User: Which surface of this acyl-CoA thioesterase from Myxococcota does the 77-residue minibinder cover?

Target: MITYERKVRFEEVDAASIVFFARYLNYAHEAMEELFGGLEGGYVGTVMGRAIGFPAVHVDTTYAAPLRYGDTFTIRLDVVHLGQTSCTLRHHFERGDRVHVATVAHTVVCCALREPGGPRKLPFPPDVRRLLEEHLAPPADRREGKVTR

Starting binder: GKIERPMRISIHPEGDNVVVKVYDGEKEDDPVEEKEIKAAKYPFKDADNDDDDDNVYFMSFDMLFQQFEELEKRLRR

Structure prediction before any mutation:
Amino acid sequence: MITYERKVRFEEVDAASIVFFARYLNYAHEAMEELFGGLEGGYVGTVMGRAIGFPAVHVDTTYAAPLRYGDTFTIRLDVVHLGQTSCTLRHHFERGDRVHVATVAHTVVCCALREPGGPRKLPFPPDVRRLLEEHLAPPADRREGKVTR
Amino acid sequence: GKIERPMRISIHPEGDNVVVKVYDGEKEDDPVEEKEIKAAKYPFKDADNDDDDDNVYFMSFDMLFQQFEELEKRLRR
């Protein structure tokens, strides 16, 4: 599991100073990129250097409390499912006052990007798989539909 | 009616389309909004999941972002 810290920026909020729902996807993606910091070359090296990408096949978001301009928050990210070509990343959003804000479940498939017929599904390379395995949630915490503390 | 603050949004494949569902609570049984959009398919078998089809729908980040923006605009109207 990794922890990603973030502050809300001015252009991420509406006229009422509340963060747009779509921005939570940006924050989740930033946390995923931070997770890849455990690989040589990071996320940029994986996508740009190795032409390996992770398009989404499922996204599920639950909103419990707003983020507002000036708020700080954390995302705790772990892996709750890991297959040969796909995985599910769970993002738990918590505000600086420890209030639960949101959960994003993001399921991706591993793909080779530079292919003549478009992206081609492939098994996670061994180094990527090891990274994801290192962040697998304990079996008790991988229950569907529930967020554990 | 209007939903000022949805509790849950799901984007997932169903049949030949990608479906966006909005829930006013955490229950999956009764979405208050539902929309279908076309998506790219991957004609590859997922060896890790015996219950999956040979096709995997592609959802770019831009597509996901646009769907959430459009949804939020409708919910505020």

Advisor: It covers an exposed strand edge, a neighboring helix and nearby loops. The binder's first strand pairs with target Val59, Thr61 and Tyr63, while its helix rests against the target stretch from Phe20 to His29. Binder loops reach target Pro55 and Pro119 to Lys121. All structures and effects on binding here are computed, not measured.

User: With that design as the reference, what does the first round do: binder Ile9 to Lys, Ile11 to His and Glu72 to Phe?

Advisor: The modelled interface deteriorates sharply, and no reliable pose emerges. Both isoleucines belong to the pairing strand, and Glu72 normally hydrogen-bonds to the backbone of target Phe21. Polar strand residues or the loss of that acceptor could be responsible.

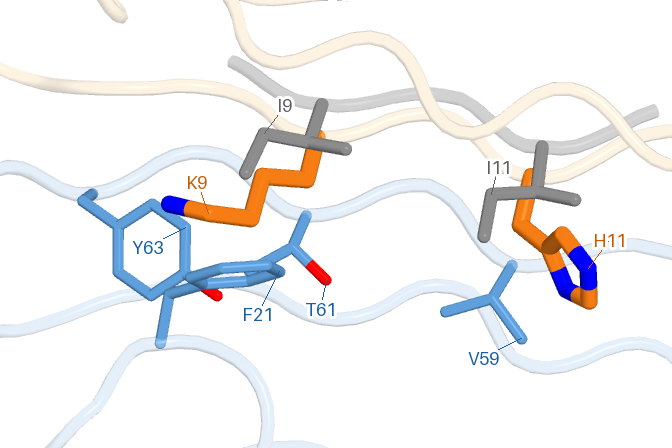
Ile9 to Lys and Ile11 to His near target Val59, Thr61 and Tyr63, with old side chains gray, new ones orange and target residues blue. These views use one predicted model apiece and draw its polar contacts as dashes; the discussion ignores those that don't recur across predictions.

User: What about Phe68 to Ala, in the binder's helix?

Advisor: The predicted effect is negative. The ring lies against target Phe21, Ala22, Leu25 and Thr61, whereas alanine reaches only Ala22. A methyl group probably leaves this largely hydrophobic hollow underfilled.

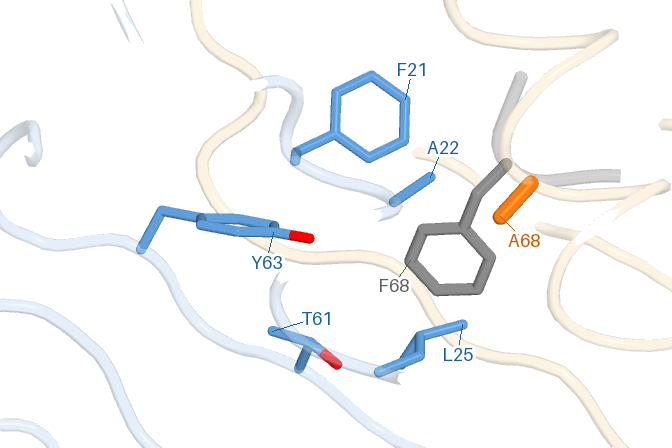
Phe68 to Ala beside target Phe21, Ala22, Leu25 and Thr61.

User: And Tyr57 to Trp with Glu72 to Ala?

Advisor: The pair underperforms in silico. Tryptophan only grazes target Val57, while alanine gives up the glutamate's packing on target Phe20 and its hydrogen bond to Phe21. That is a plausible cause, though the substitutions are not separated.

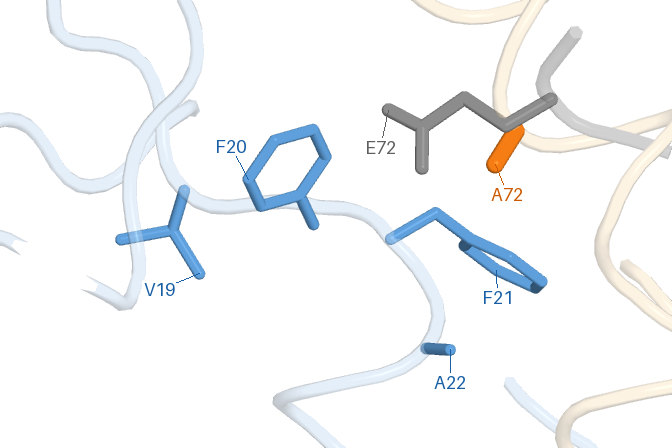
Glu72 to Ala beside target Phe20 and Phe21.

User: How do Met59 to Lys and Phe68 to Asp fare?

Advisor: They bring a predicted loss. The pose shifts, and neither new residue holds a lasting contact. Gone are the Phe68 packing and the methionine's backbone bond to target Ala56 and contacts with Val57 and His58. Charges probably suit these sites poorly because burial strips away their water.

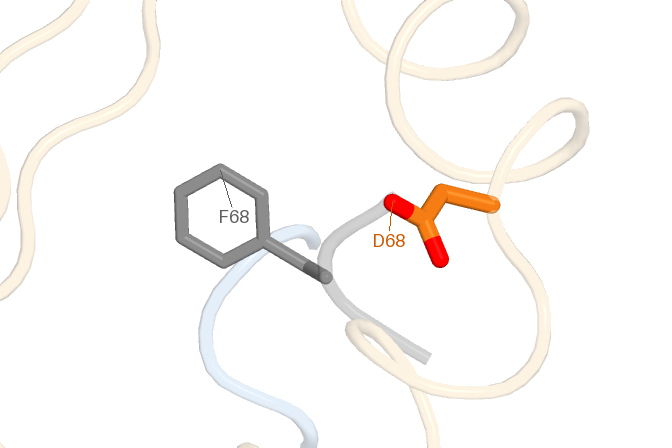
Phe68 to Asp, with the old binder laid onto the new pose and no target residue close enough to draw.

User: What happens with Asp53 to Phe, in a binder loop?

Advisor: The prediction is essentially unchanged. Aspartate has no stable partner, while phenylalanine meets target Val57 and Thr107 and bonds through its backbone to Lys121. Binder Ile9 loses a hydrogen bond to target Thr61, perhaps offsetting this. The starting design remains the reference.

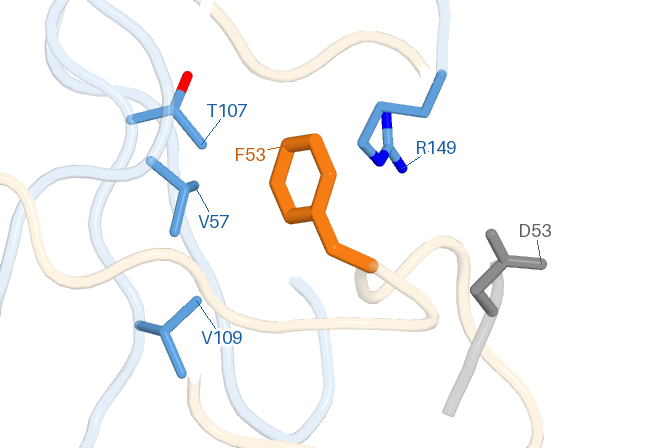
Asp53 to Phe near target Val57 and Thr107, with the old binder laid onto the new pose.

User: What of Ile11 to Ser with Phe68 to Ala?

Advisor: The modelled interface deteriorates, leaving no trustworthy pose. Ala68 alone still allows one, so serine may further unsettle the pairing with target Val59. It favors strands less than isoleucine does.

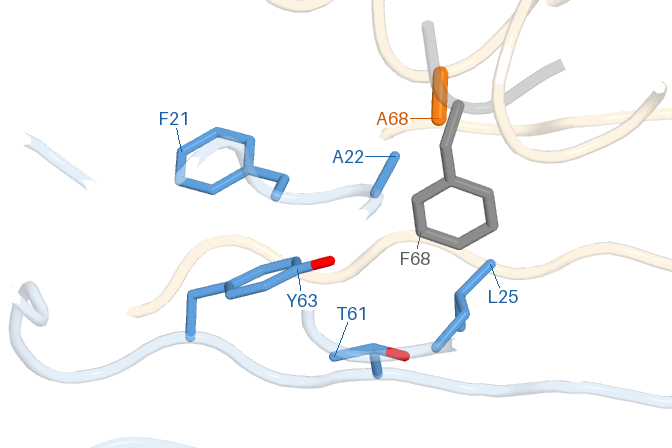
Phe68 to Ala near target Phe21, Leu25 and Tyr63.

User: And Arg5 to Gln with Glu69 to Asp?

Advisor: The predicted effect is neutral. Neither residue at binder position 5 engages the target steadily, and either acid at 69 merely brushes target Ala22, so little seems at stake.

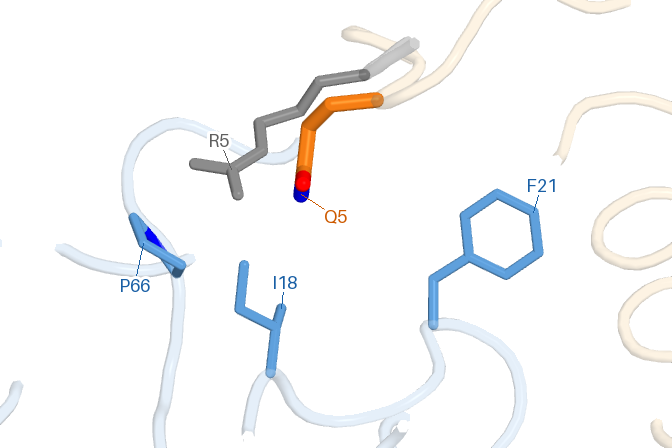
Arg5 to Gln near target Ile18, Phe21 and Pro66.

User: What comes of Arg8 to Lys, Ile9 to Asn and Ser10 to Ile?

Advisor: A large predicted loss, with no dependable pose. In the reference, Arg8 forms a salt bridge with target Asp60, and Ile9 pairs with target Thr61 and leans on Tyr63. Asparagine is polar and a poor strand former, making it a suspect, but its role is not isolated.

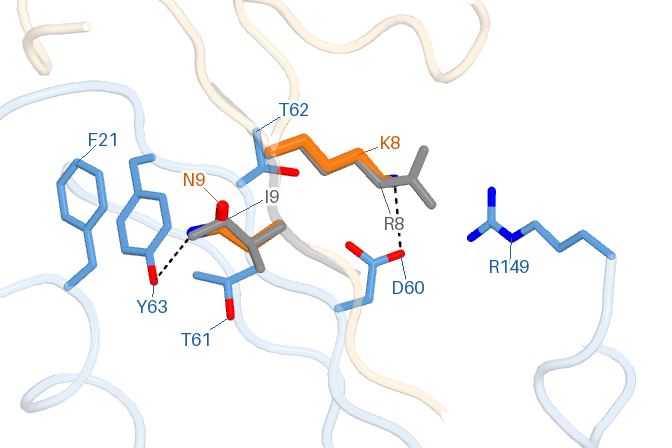
Arg8 to Lys and Ile9 to Asn near target Asp60, Thr61 and Tyr63.

User: How about Pro6 to Ile with Asp53 to Phe?

Advisor: The modelled interface improves greatly, and this becomes the reference. Proline hardly reaches target Tyr63, while isoleucine packs against Ala64. The pose shifts: binder Phe53 meets target Arg149, Phe44 gains target Val57 and Val109, and Lys45 bonds to the backbone of target Pro116. Since Phe53 alone is neutral, Ile6 appears to matter, by itself or in combination, perhaps by relieving proline's backbone constraint just before the strand.

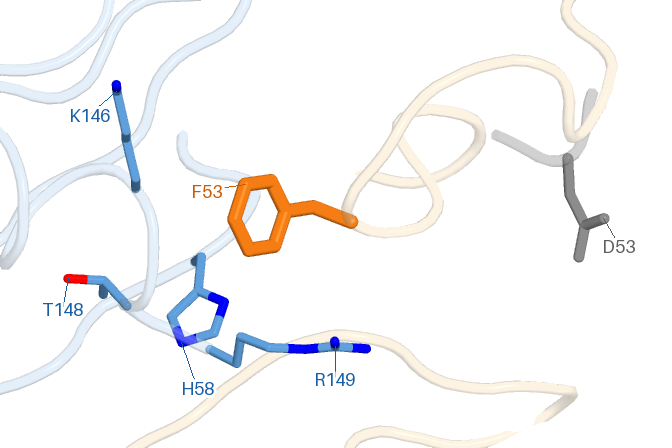
Asp53 to Phe near target His58 and Arg149, with the old binder laid onto the new pose.

User: What do Lys45 to Gln, Asn49 to Asp and Met59 to Phe do?

Advisor: They underperform badly in silico. Gln45 hydrogen-bonds to target Arg120 and Asp49 gains a salt bridge to target Lys121, but the bonds from position 45 to the target's Pro116 and Pro119 backbone vanish. Phe59 keeps none of methionine's contacts as the pose moves. The new polar pairs apparently cannot replace those anchors.

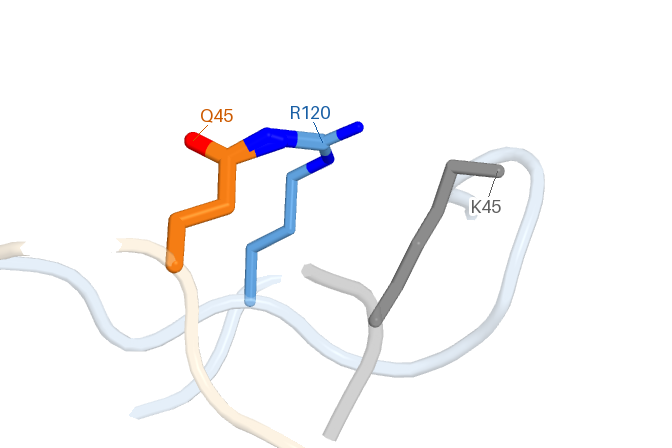
Lys45 to Gln beside target Arg120, with the old binder laid onto the new pose.

User: And His12 to Phe, on the binder's strand?

Advisor: It outperforms the reference in silico and replaces it. Phenylalanine keeps the contact with target His58 and adds Arg149. A nonpolar ring may lie more favorably along arginine's long side chain.

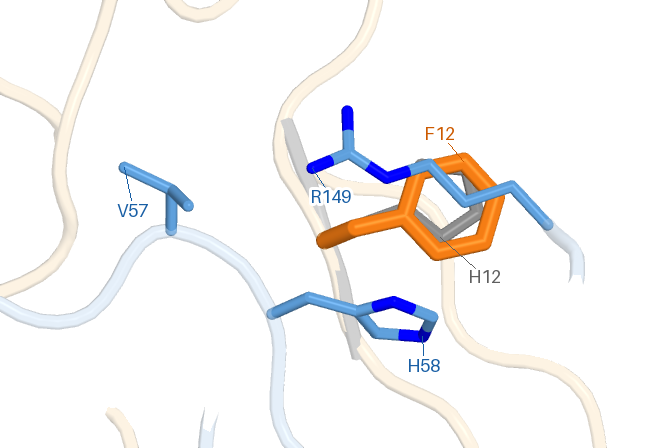
His12 to Phe beside target His58 and Arg149.

User: What follows from Phe58 to Tyr, Phe61 to Met and Phe65 to Pro?

Advisor: The predicted effect is strongly negative. Tyr58 and Met61 keep their predecessors' partners, but Pro65 loses target Ala22. Proline lacks the amide hydrogen a helix needs, so distortion of the binder is a likely, unproven explanation.

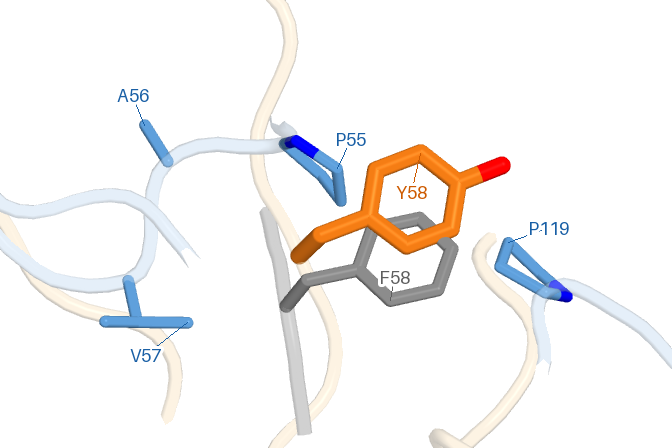
Phe58 to Tyr beside target Pro55 and Pro119.

User: What about Phe12 to Tyr?

Advisor: The modelled interface holds level, and Phe12 stays. Both rings contact target His58 and Arg149, and the hydroxyl adds no evident bond.

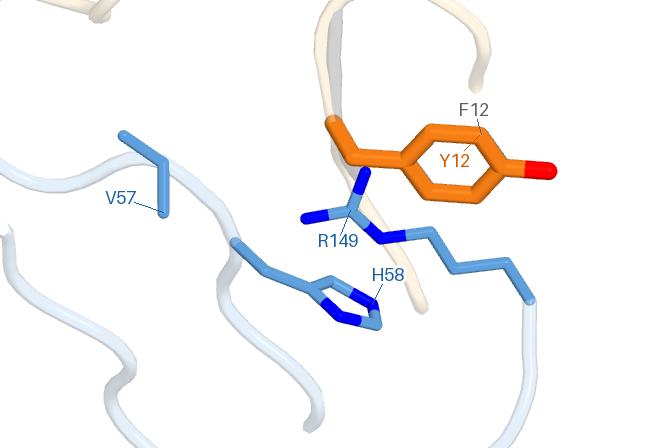
Phe12 to Tyr beside target His58 and Arg149.

User: And Ala47 to Arg?

Advisor: The predicted loss is large. Alanine sits just within reach of target Lys121, while arginine finds no steady partner, and binder Phe44 loses target Pro119. Extra bulk and positive charge near target Arg120 and Lys121 may displace the binder's loop.

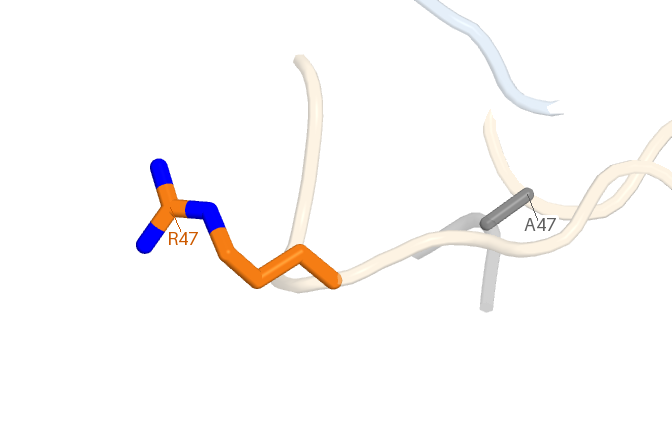
Ala47 to Arg, with the old binder laid onto the new pose and no target residue close enough to draw.

User: How does Met7 to Tyr with Phe53 to Ser compare?

Advisor: The modelled interface deteriorates markedly. Tyr7 retains methionine's packing on target Phe21 and backbone pairing with Tyr63. Serine loses the ring's contact, here with target His81, and binder Asp46 loses its salt bridge to target Arg120. Phe53 may support this pose, although crowding by Tyr7 is also possible.

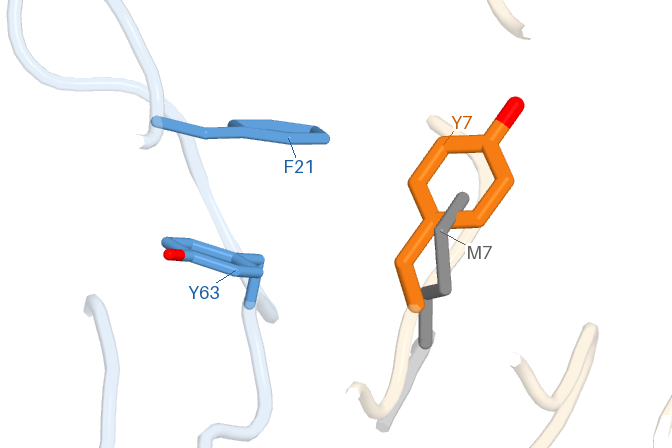
Met7 to Tyr beside target Phe21 and Tyr63.

User: What does Ile6 to Val do?

Advisor: It performs about equally in silico, so Ile6 is kept. Both branched side chains touch target Ala64, suggesting the extra carbon is dispensable.

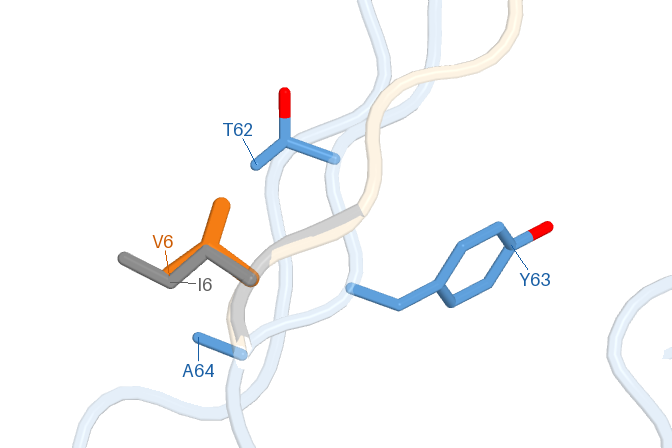
Ile6 to Val beside target Ala64.

User: And Met7 to Ala, Phe58 to Trp and Phe65 to Tyr?

Advisor: They give a predicted gain and form the new reference. Ala7 keeps the backbone pairing with target Tyr63 but releases Phe21, which binder Ile6 now contacts instead of Ala64. Trp58 still covers target Pro55 and Pro119. Tyr65 retains target Ala22, adds packing on Asn26 and hydrogen-bonds to Arg23, so its hydroxyl seems suited to this polar rim. No one substitution can be credited.

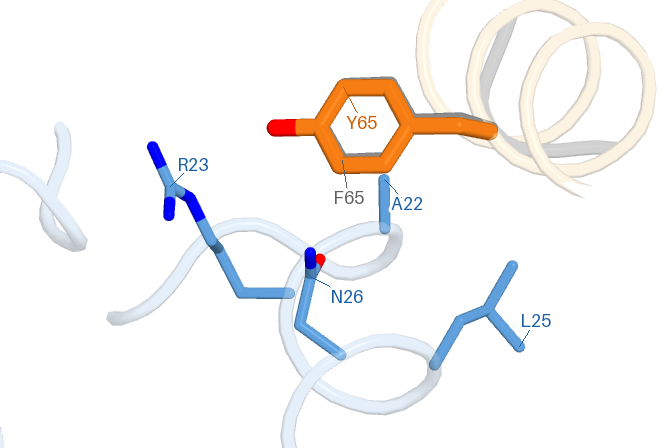
Phe65 to Tyr beside target Ala22, Arg23 and Asn26.

User: Which design is best overall?

Advisor: That last one, which far outperforms the start in silico and has a confidently modelled interface. It carries Ile6, Ala7, Phe12, Phe53, Trp58 and Tyr65.

Final binder: GKIERIARISIFPEGDNVVVKVYDGEKEDDPVEEKEIKAAKYPFKDADNDDDFDNVYWMSFDMLYQQFEELEKRLRR

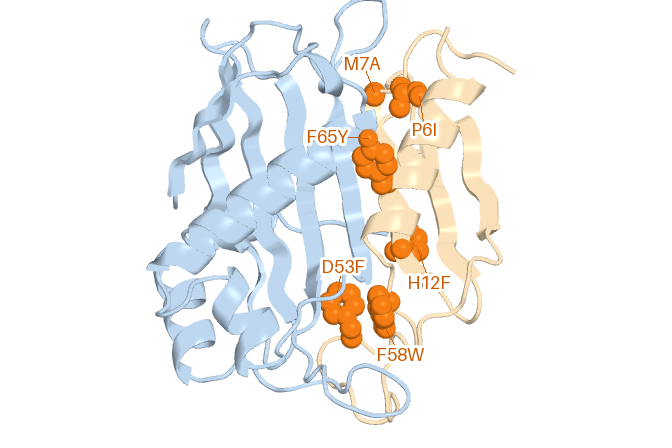
The final complex, with the target pale blue, the binder pale orange and side chains that differ from the start as orange spheres.

User: So what does this target want from a binder?

Advisor: The predictions favor a strand pairing with target Val59, Thr61 and Tyr63, with isoleucines at binder positions 9 and 11 and Arg8 facing target Asp60. They favor isoleucine or valine at binder position 6, and phenylalanine or tyrosine at 12, against target His58 and Arg149.

On the binder's helix, the favored pattern is Phe61 and Phe68 over target Leu25, Tyr65 reaching target Arg23, and Glu72 bonding to the backbone of target Phe21. In the binder's loops, it is rings at 44, 53 and 58, Met59 along target Ala56 to His58, and Lys45 and Asp46 engaging the target loop around Arg120.

They disfavor shrinking Phe68 or putting arginine at 47. On evidence from combined substitutions only, they also argue against polar residues at 9 and 11, charges at 59 and 68, and proline within the helix.